A minibinder against H-NS/stpA-binding protein 2

The surface that this binder covers on H-NS/stpA-binding protein 2 from Shimwellia is mostly helical. It takes in the middle and the C-terminal end of the target sequence, which may represent one domain of the protein, and it mixes aromatic and aliphatic side chains with charged ones.

Target sequence: MLMTVLDYILKFRKINNLESLEKLFDHLNYSLTDSAEIINMYRAADHRRAELVSGGKLFDPGQVPKTIWRFVQ

Starting design, an 82-residue minibinder: NEEEEEEDDEEIFMKRKLKIIKKMIEEAKKEKKGGGSSARRKKKLNKLEVILEYYYNIFGPKYDYLSYVLEQLLKDVKELLQ

Folding the sequences together gives this model.
Amino acid sequence: MLMTVLDYILKFRKINNLESLEKLFDHLNYSLTDSAEIINMYRAADHRRAELVSGGKLFDPGQVPKTIWRFVQ
Amino acid sequence: NEEEEEEDDEEIFMKRKLKIIKKMIEEAKKEKKGGGSSARRKKKLNKLEVILEYYYNIFGPKYDYLSYVLEQLLKDVKELLQ
């Protein structure tokens, strides 16, 4: 029923560049109304941003190296 | 031998994100004064309130500076939503 952080990560993983990621993020941000889904989507977007700044390396949820976060906008 | 503590990478990330959110809130303040569309403005502010409350619960206990900033941003958002 409610999409999880992992569900949104997998959705964002279909996108391989930051520009397209931000377009999908803006669309979801406009359309979502459920607070838990908004939070899950925001967390997943940050996760995917971290993957893309790491050259596209894939990380499991919660496993983004701490040092990567300083490079994420 | 700890003369200076370098900022935590997580705290640096959140500071950067909150600067962006602050700009969005400041733009919303200008829109309210200018009499622009309130429905779209409030929709954006509602989502900012949701995510700011989440960040406050997660990062507020860990970082005193972020706790202060998040409280101020939440106050601004709630005021604009009235």

All structures and binding outcomes here are computational estimates, and none has been measured.

The binder starts with two helices against this surface. Its first helix meets target Asp46 and the stretch from Lys66 to Val72, while its second lies along target residues from Asn29 to Arg43. Each candidate carries one binder mutation and is compared with the parent sequence, the best design up to that point.

The first candidate is F13Y, in the first helix, where Phe13 rests against target Asp46, Trp69 and Val72. The mutation is predicted to destabilize the complex greatly. No reliable binding arrangement emerges, but since tyrosine adds only a hydroxyl, the site may lack room or a hydrogen-bond partner for that group.

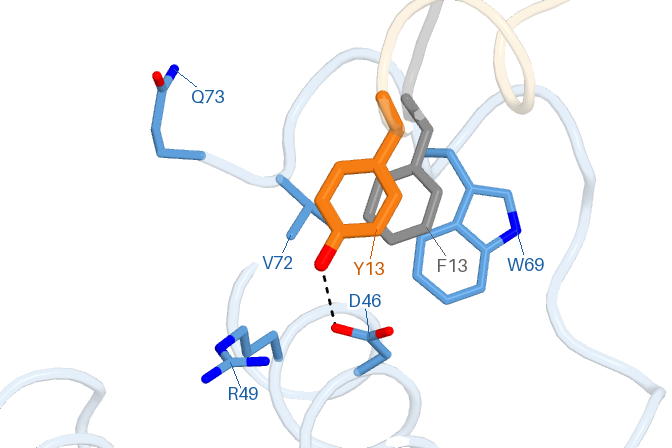
F13Y is shown with the old side chain in gray, the new one in orange, and target residues including Asp46, Trp69 and Val72 in blue. Here and below, any dashes link polar atoms that lie close in one sampled model; the text follows the consensus of the predictions, so the two can differ.

F13V replaces the same ring with a small, branched side chain. A large destabilization is predicted, again without a dependable placement of the binder. Hydrophobic character alone seems insufficient, perhaps because valine cannot span the three target residues that phenylalanine reaches.

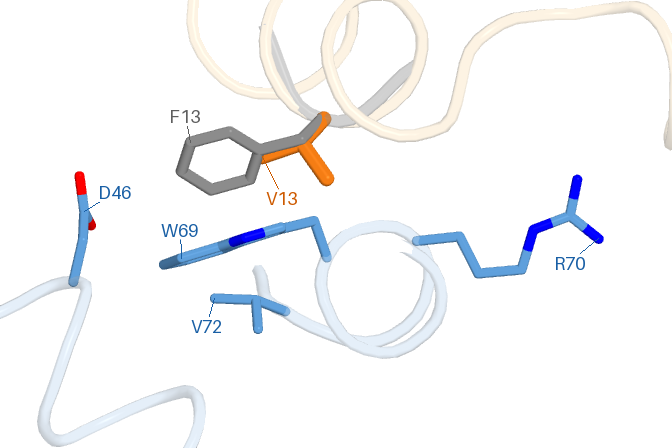
F13V is laid onto the parent pose beside target Asp46, Trp69, Arg70 and Val72.

In the second helix, Y54Q changes a tyrosine that lies against target Ile39 and Arg43 and hydrogen-bonds to the latter. This candidate is predicted to destabilize the complex. The binder sits differently, with Gln54 hydrogen-bonding to target Asn29 and Tyr42, and these bonds apparently do not repay the loss of the ring's packing.

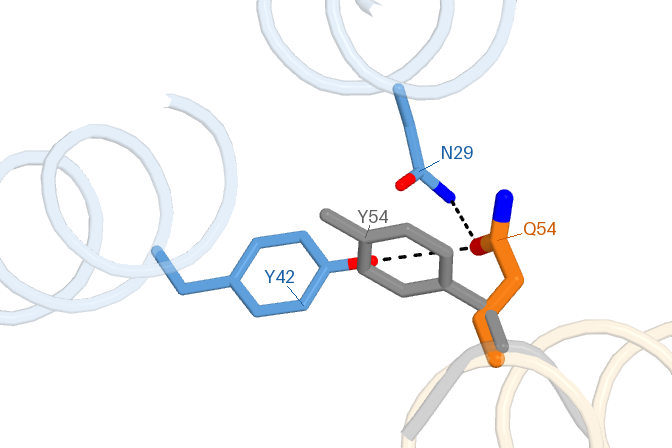
Y54Q appears with target Asn29 and Tyr42, the old binder laid onto the new pose.

M24K alters a first-helix methionine that has no persistent contact with the target. It is predicted to stabilize the complex, and it enters the parent sequence. Lys24 has no lasting partner on the target either, so the contacts do not explain the gain.

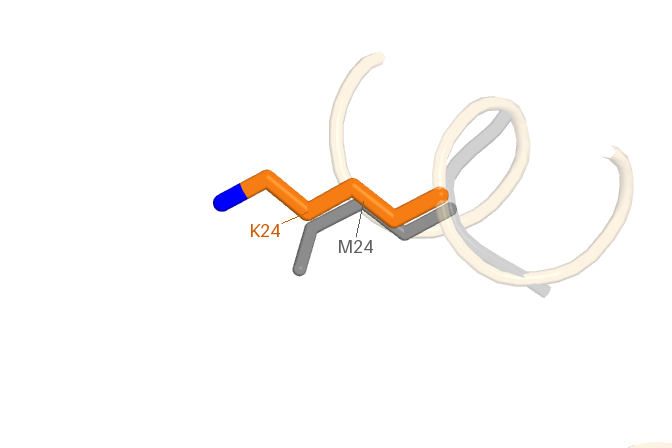
M24K is shown with no target residue near enough to draw.

Early in the first helix, D9T replaces an aspartate that touches target Lys66 and Thr67 and forms a salt bridge with Arg70. Predicted stability is essentially unchanged, and the parent sequence stays. Thr9 packs against target Lys66 and Arg70, which suggests that the salt bridge is dispensable.

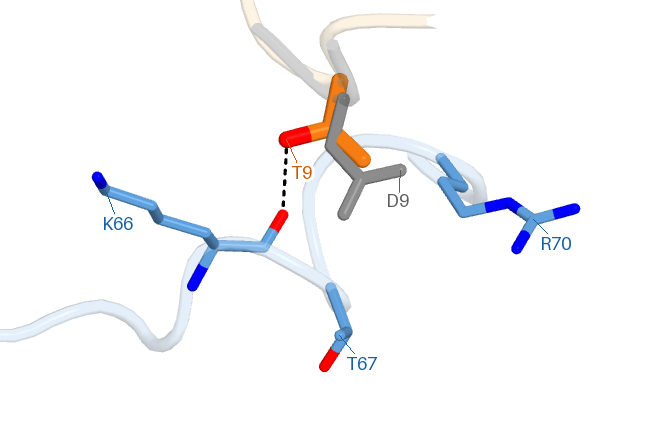
D9T is shown beside target Lys66, Thr67 and Arg70.

K47Y changes a second-helix lysine that hydrogen-bonds to the backbone of target Asn29 and Leu32 and leans on Ile38. The prediction is a strongly destabilized complex. The binder cannot be placed with confidence; a rigid ring is probably a poor substitute for a flexible chain whose amino group can reach several backbone carbonyls.

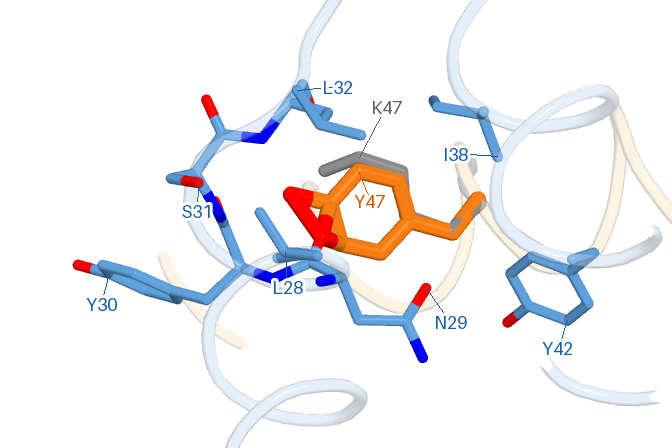
K47Y is shown among target residues including Asn29, Tyr30, Leu32 and Ile38.

F13Q puts a polar amide where the binder's ring meets target Asp46, Trp69 and Val72. It is predicted to destabilize the complex severely. Gln13 keeps only the Trp69 contact, while binder Lys47 gains packing against target Asn29 and binder Lys17 is no longer near target Arg49. Together, the substitutions at position 13 suggest a need for both the size and the nonpolar character of phenylalanine.

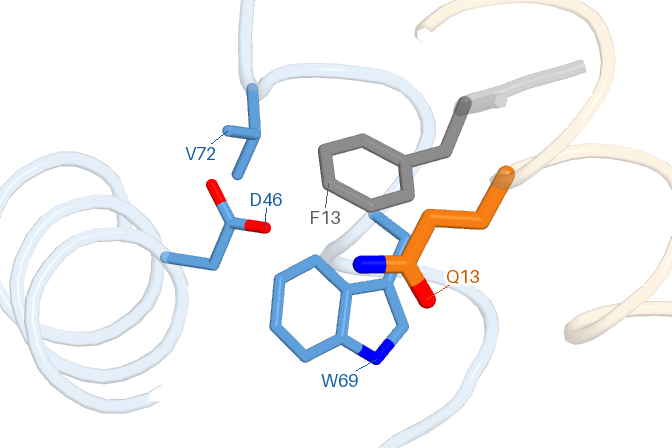
F13Q is shown with target Asp46, Trp69 and Val72.

D9G removes the side chain that contacts target Lys66 and Thr67 and pairs with Arg70. The computed stability hardly moves, so the mutation is not retained. Gly9 only grazes target Lys66, Trp69 and Arg70, a further hint that the aspartate contributes little on balance.

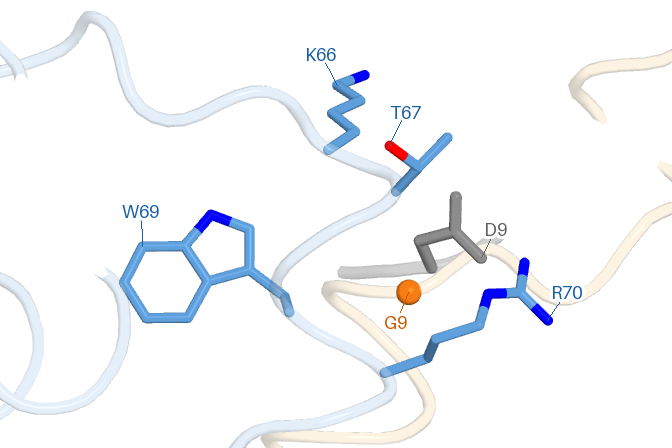
D9G is shown near target Lys66, Thr67, Trp69 and Arg70.

V50M lengthens a second-helix residue that nestles against target Ser35, Ile38 and Ile39. Marked destabilization is predicted, and no trustworthy pose results. Valine probably fills a shallow space where the helices approach closely, leaving little room for methionine.

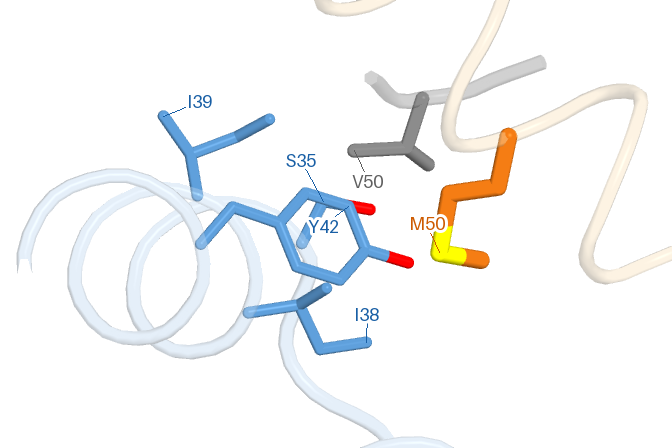
V50M is shown with target Ser35, Ile38, Ile39 and Tyr42.

R16Q replaces a first-helix arginine that hydrogen-bonds to the backbone of target Arg70 and Val72 and rests on Gln73. The complex is predicted to be about as stable as before, and the parent sequence keeps arginine. Gln16 merely brushes target Trp69, Arg70 and Val72, while binder Lys47 picks up packing against target Asn29. The lost hydrogen bonds may be worth little more than those the same groups can make with water.

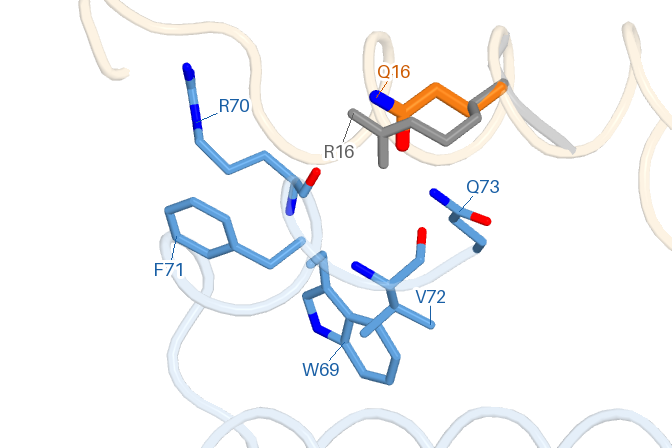
R16Q is shown along the target stretch from Trp69 to Gln73.

One turn farther along, I20P changes an isoleucine in only glancing contact with target Gln73. This mutation is predicted to destabilize the complex greatly. Pro20 makes no consistent contact, but the likelier cause lies within the binder, since proline lacks a backbone amide hydrogen and may distort the helix carrying Phe13.

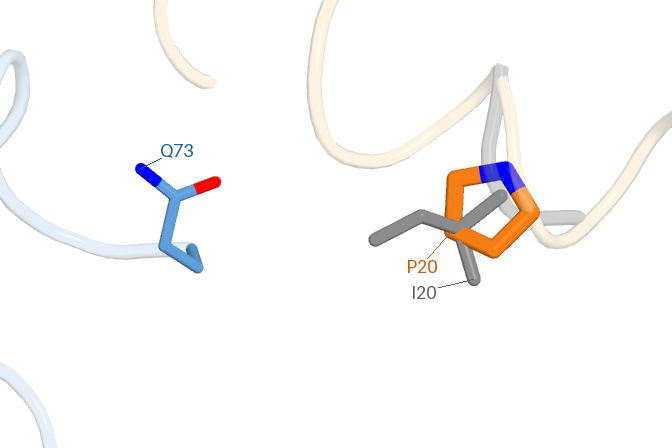
I20P is shown beside target Gln73.

Y55H exchanges a second-helix tyrosine that lightly touches target Tyr42 and Asp46. The complex is sharply destabilized in the prediction. His55 has no sustained contact, binder Ile51 gains packing against target Ile38, and binder Lys17 loses its proximity to target Arg49. These small changes do not readily account for so large an effect.

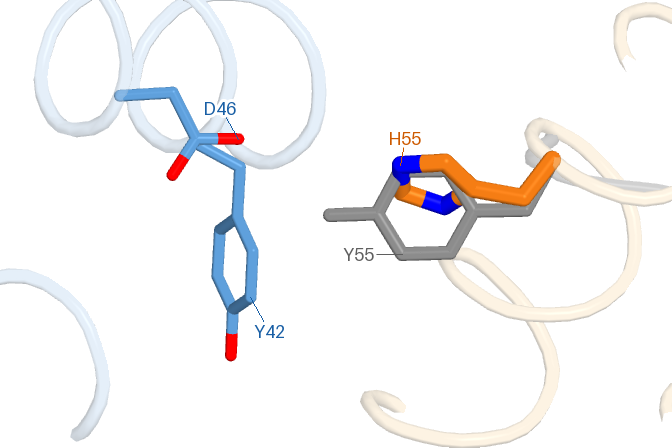
Y55H is shown with target Tyr42 and Asp46.

K17Y replaces a first-helix lysine that forms a salt bridge with target Asp46 while lying near the like charge of target Arg49. Strong destabilization is predicted, with no well-defined pose. Losing the ion pair plausibly costs more than any relief from repulsion, and the ring may also fit poorly.

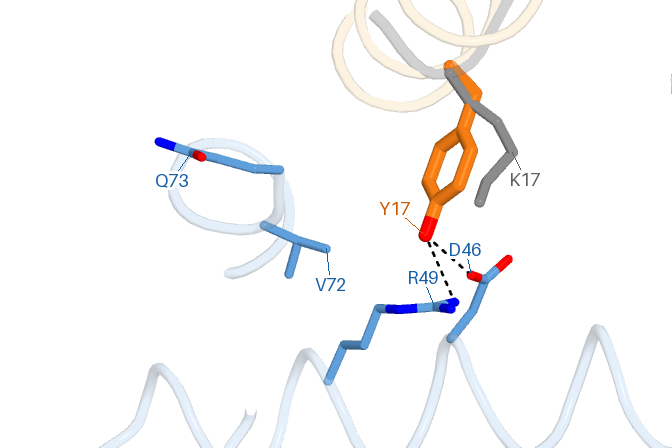
K17Y is shown with target Asp46, Arg49, Val72 and Gln73.

K17Q swaps the same partner of target Asp46 for a flexible, neutral side chain. It is predicted to destabilize the complex by a wide margin. Gln17 only skims target Tyr42 and Asp46, and the binder shifts: its Phe13 trades target Trp69 for Tyr42, its Asp9 loses target Lys66 and Arg70, and its Ile12 meets target Lys66 and Trp69. The salt bridge at position 17 thus appears to help hold the first helix in register.

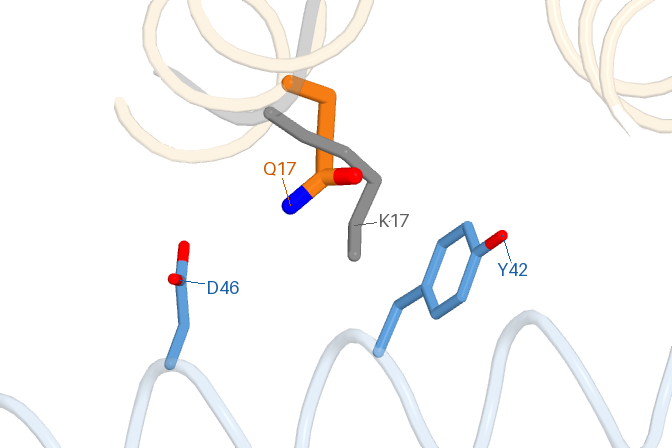
K17Q appears with target Tyr42 and Asp46, the old binder laid onto the new pose.

D9S puts a small hydroxyl side chain in place of the aspartate that touches target Lys66 and Thr67 and pairs with Arg70. The mutation is predicted to stabilize the complex, making the parent sequence D9S+M24K. Ser9 fits against target Thr67, Trp69 and Arg70 and hydrogen-bonds to Arg70. Serine may allow a close polar fit that glycine cannot supply and that the larger threonine and aspartate achieve less well.

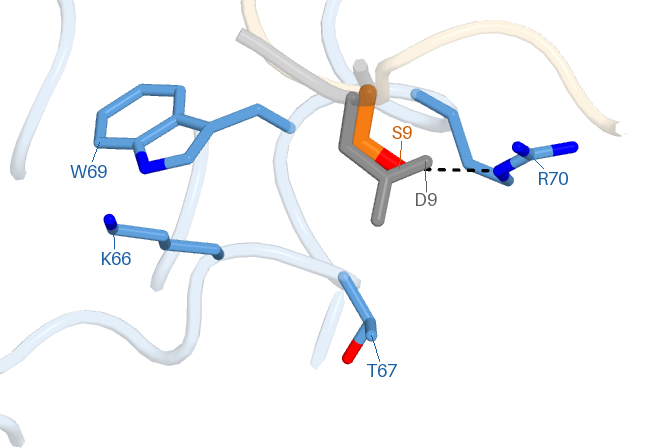
D9S is shown with target Lys66, Thr67, Trp69 and Arg70.

In this background, K17P replaces the lysine that pairs with target Asp46 near Arg49. The predicted result is a heavily destabilized complex, for which no credible pose is found. Proline removes the charge and probably disturbs the first helix as well.

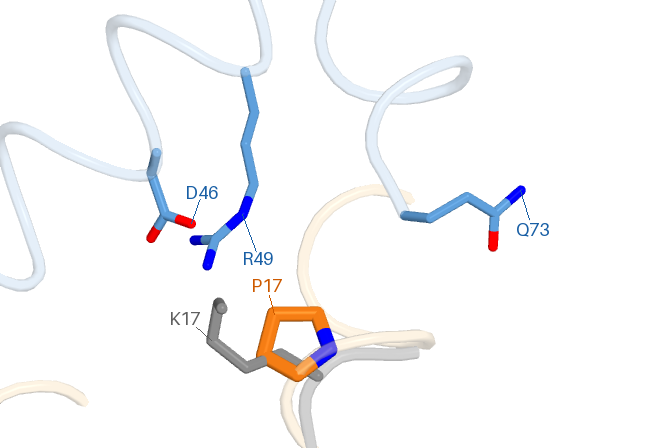
K17P is laid onto the parent pose beside target Asp46, Arg49 and Gln73.

Y55F removes just the hydroxyl from the tyrosine that grazes target Tyr42 and Asp46. It is predicted to destabilize the complex greatly, and the binder's placement becomes uncertain. Since neither histidine nor phenylalanine substitutes, a hydroxyl at tyrosine's full reach may matter, although the contacts do not show why.

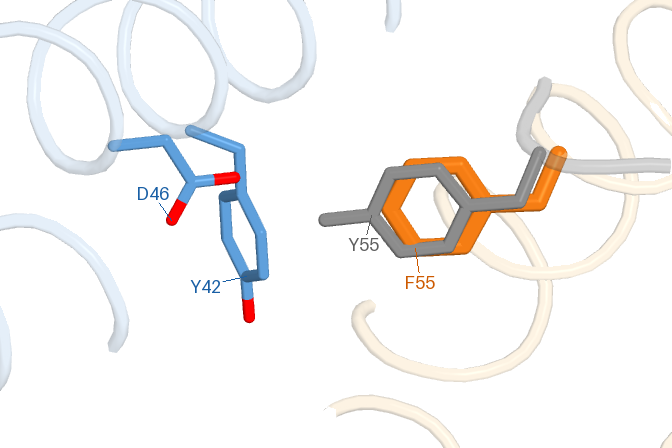
Y55F is shown beside target Tyr42 and Asp46.

K17R exchanges the lysine paired with target Asp46, and close to Arg49, for a longer side chain ending in a guanidinium group. Stabilization of the complex is predicted, and the mutation joins the parent sequence. Arg17 keeps the salt bridge, remains near target Arg49 and adds a hydrogen bond to the backbone of target Gln73. Its broader charged group probably serves both partners at once.

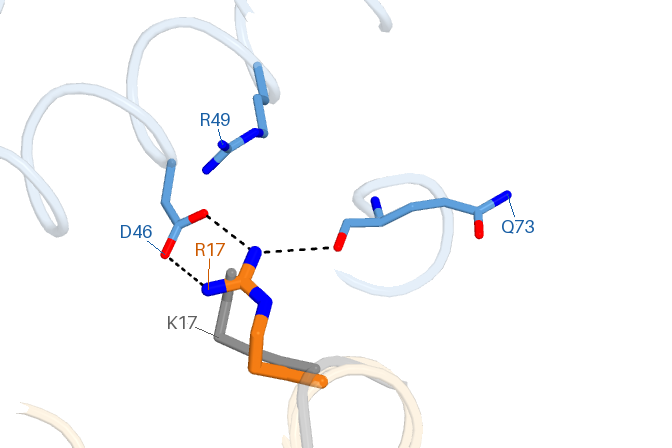
K17R is shown with target Asp46, Arg49 and Gln73.

Y54D places a short acidic side chain where tyrosine covers target Ile39 and Arg43 and hydrogen-bonds to Arg43. This candidate is predicted to destabilize the complex severely. The binder adopts another pose, in which Asp54 touches and hydrogen-bonds to target Tyr42 instead of pairing with Arg43. As with glutamine, polar contacts seem unable to replace the ring.

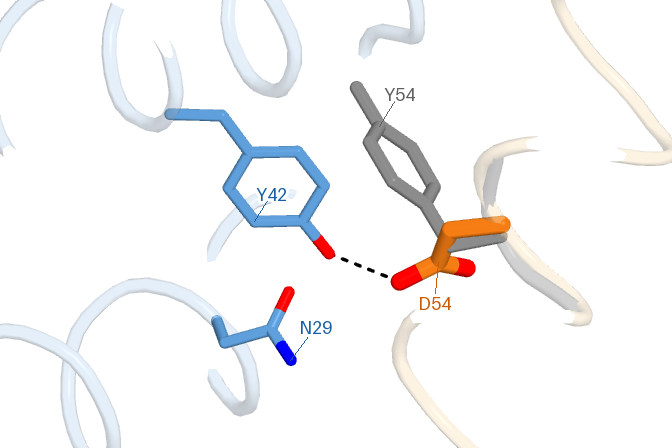
Y54D appears with target Asn29 and Tyr42, the old binder laid onto the new pose.

The best design overall is D9S+K17R+M24K. Its interface is modelled with confidence, and its complex is predicted to be far more stable than that of the starting design.

Final sequence: NEEEEEEDSEEIFMKRRLKIIKKKIEEAKKEKKGGGSSARRKKKLNKLEVILEYYYNIFGPKYDYLSYVLEQLLKDVKELLQ

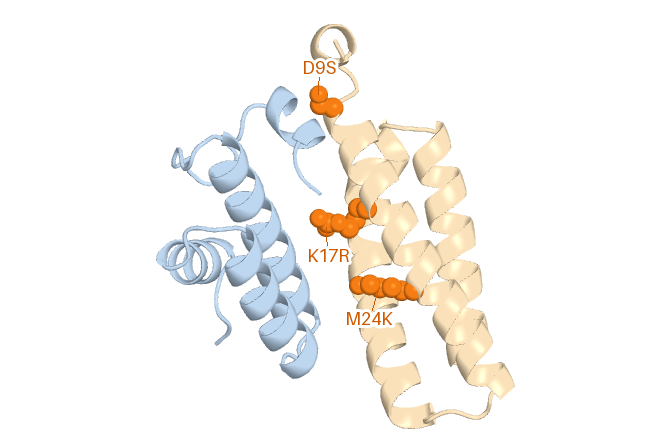
The whole final complex is shown with the target in pale blue, the binder in pale orange and the side chains that differ from the start as orange spheres.

On the binder's first helix, the predictions favor phenylalanine at position 13, against target Asp46, Trp69 and Val72, and a positive charge at position 17, preferably arginine, to pair with target Asp46. Serine is preferred at position 9, where it packs against target Thr67 and Arg70, although its hydrogen bond does not persist in the final model and binder Glu6 pairs with that arginine. Position 16 tolerates glutamine, and lysine is favored over methionine at position 24 for reasons the contacts leave open.

On the second helix, the predictions favor lysine at position 47 to reach the target backbone around Asn29 and Leu32, a compact valine at 50 against target Ser35 and Ile39, and tyrosine at 54 across target Ile39 and Arg43. They also favor keeping binder Tyr55, despite its sparse contacts. They argue against proline within the first helix, a neutral residue at 17, a smaller or more polar residue at 13 or 54, a ring at 47 and a longer side chain at 50.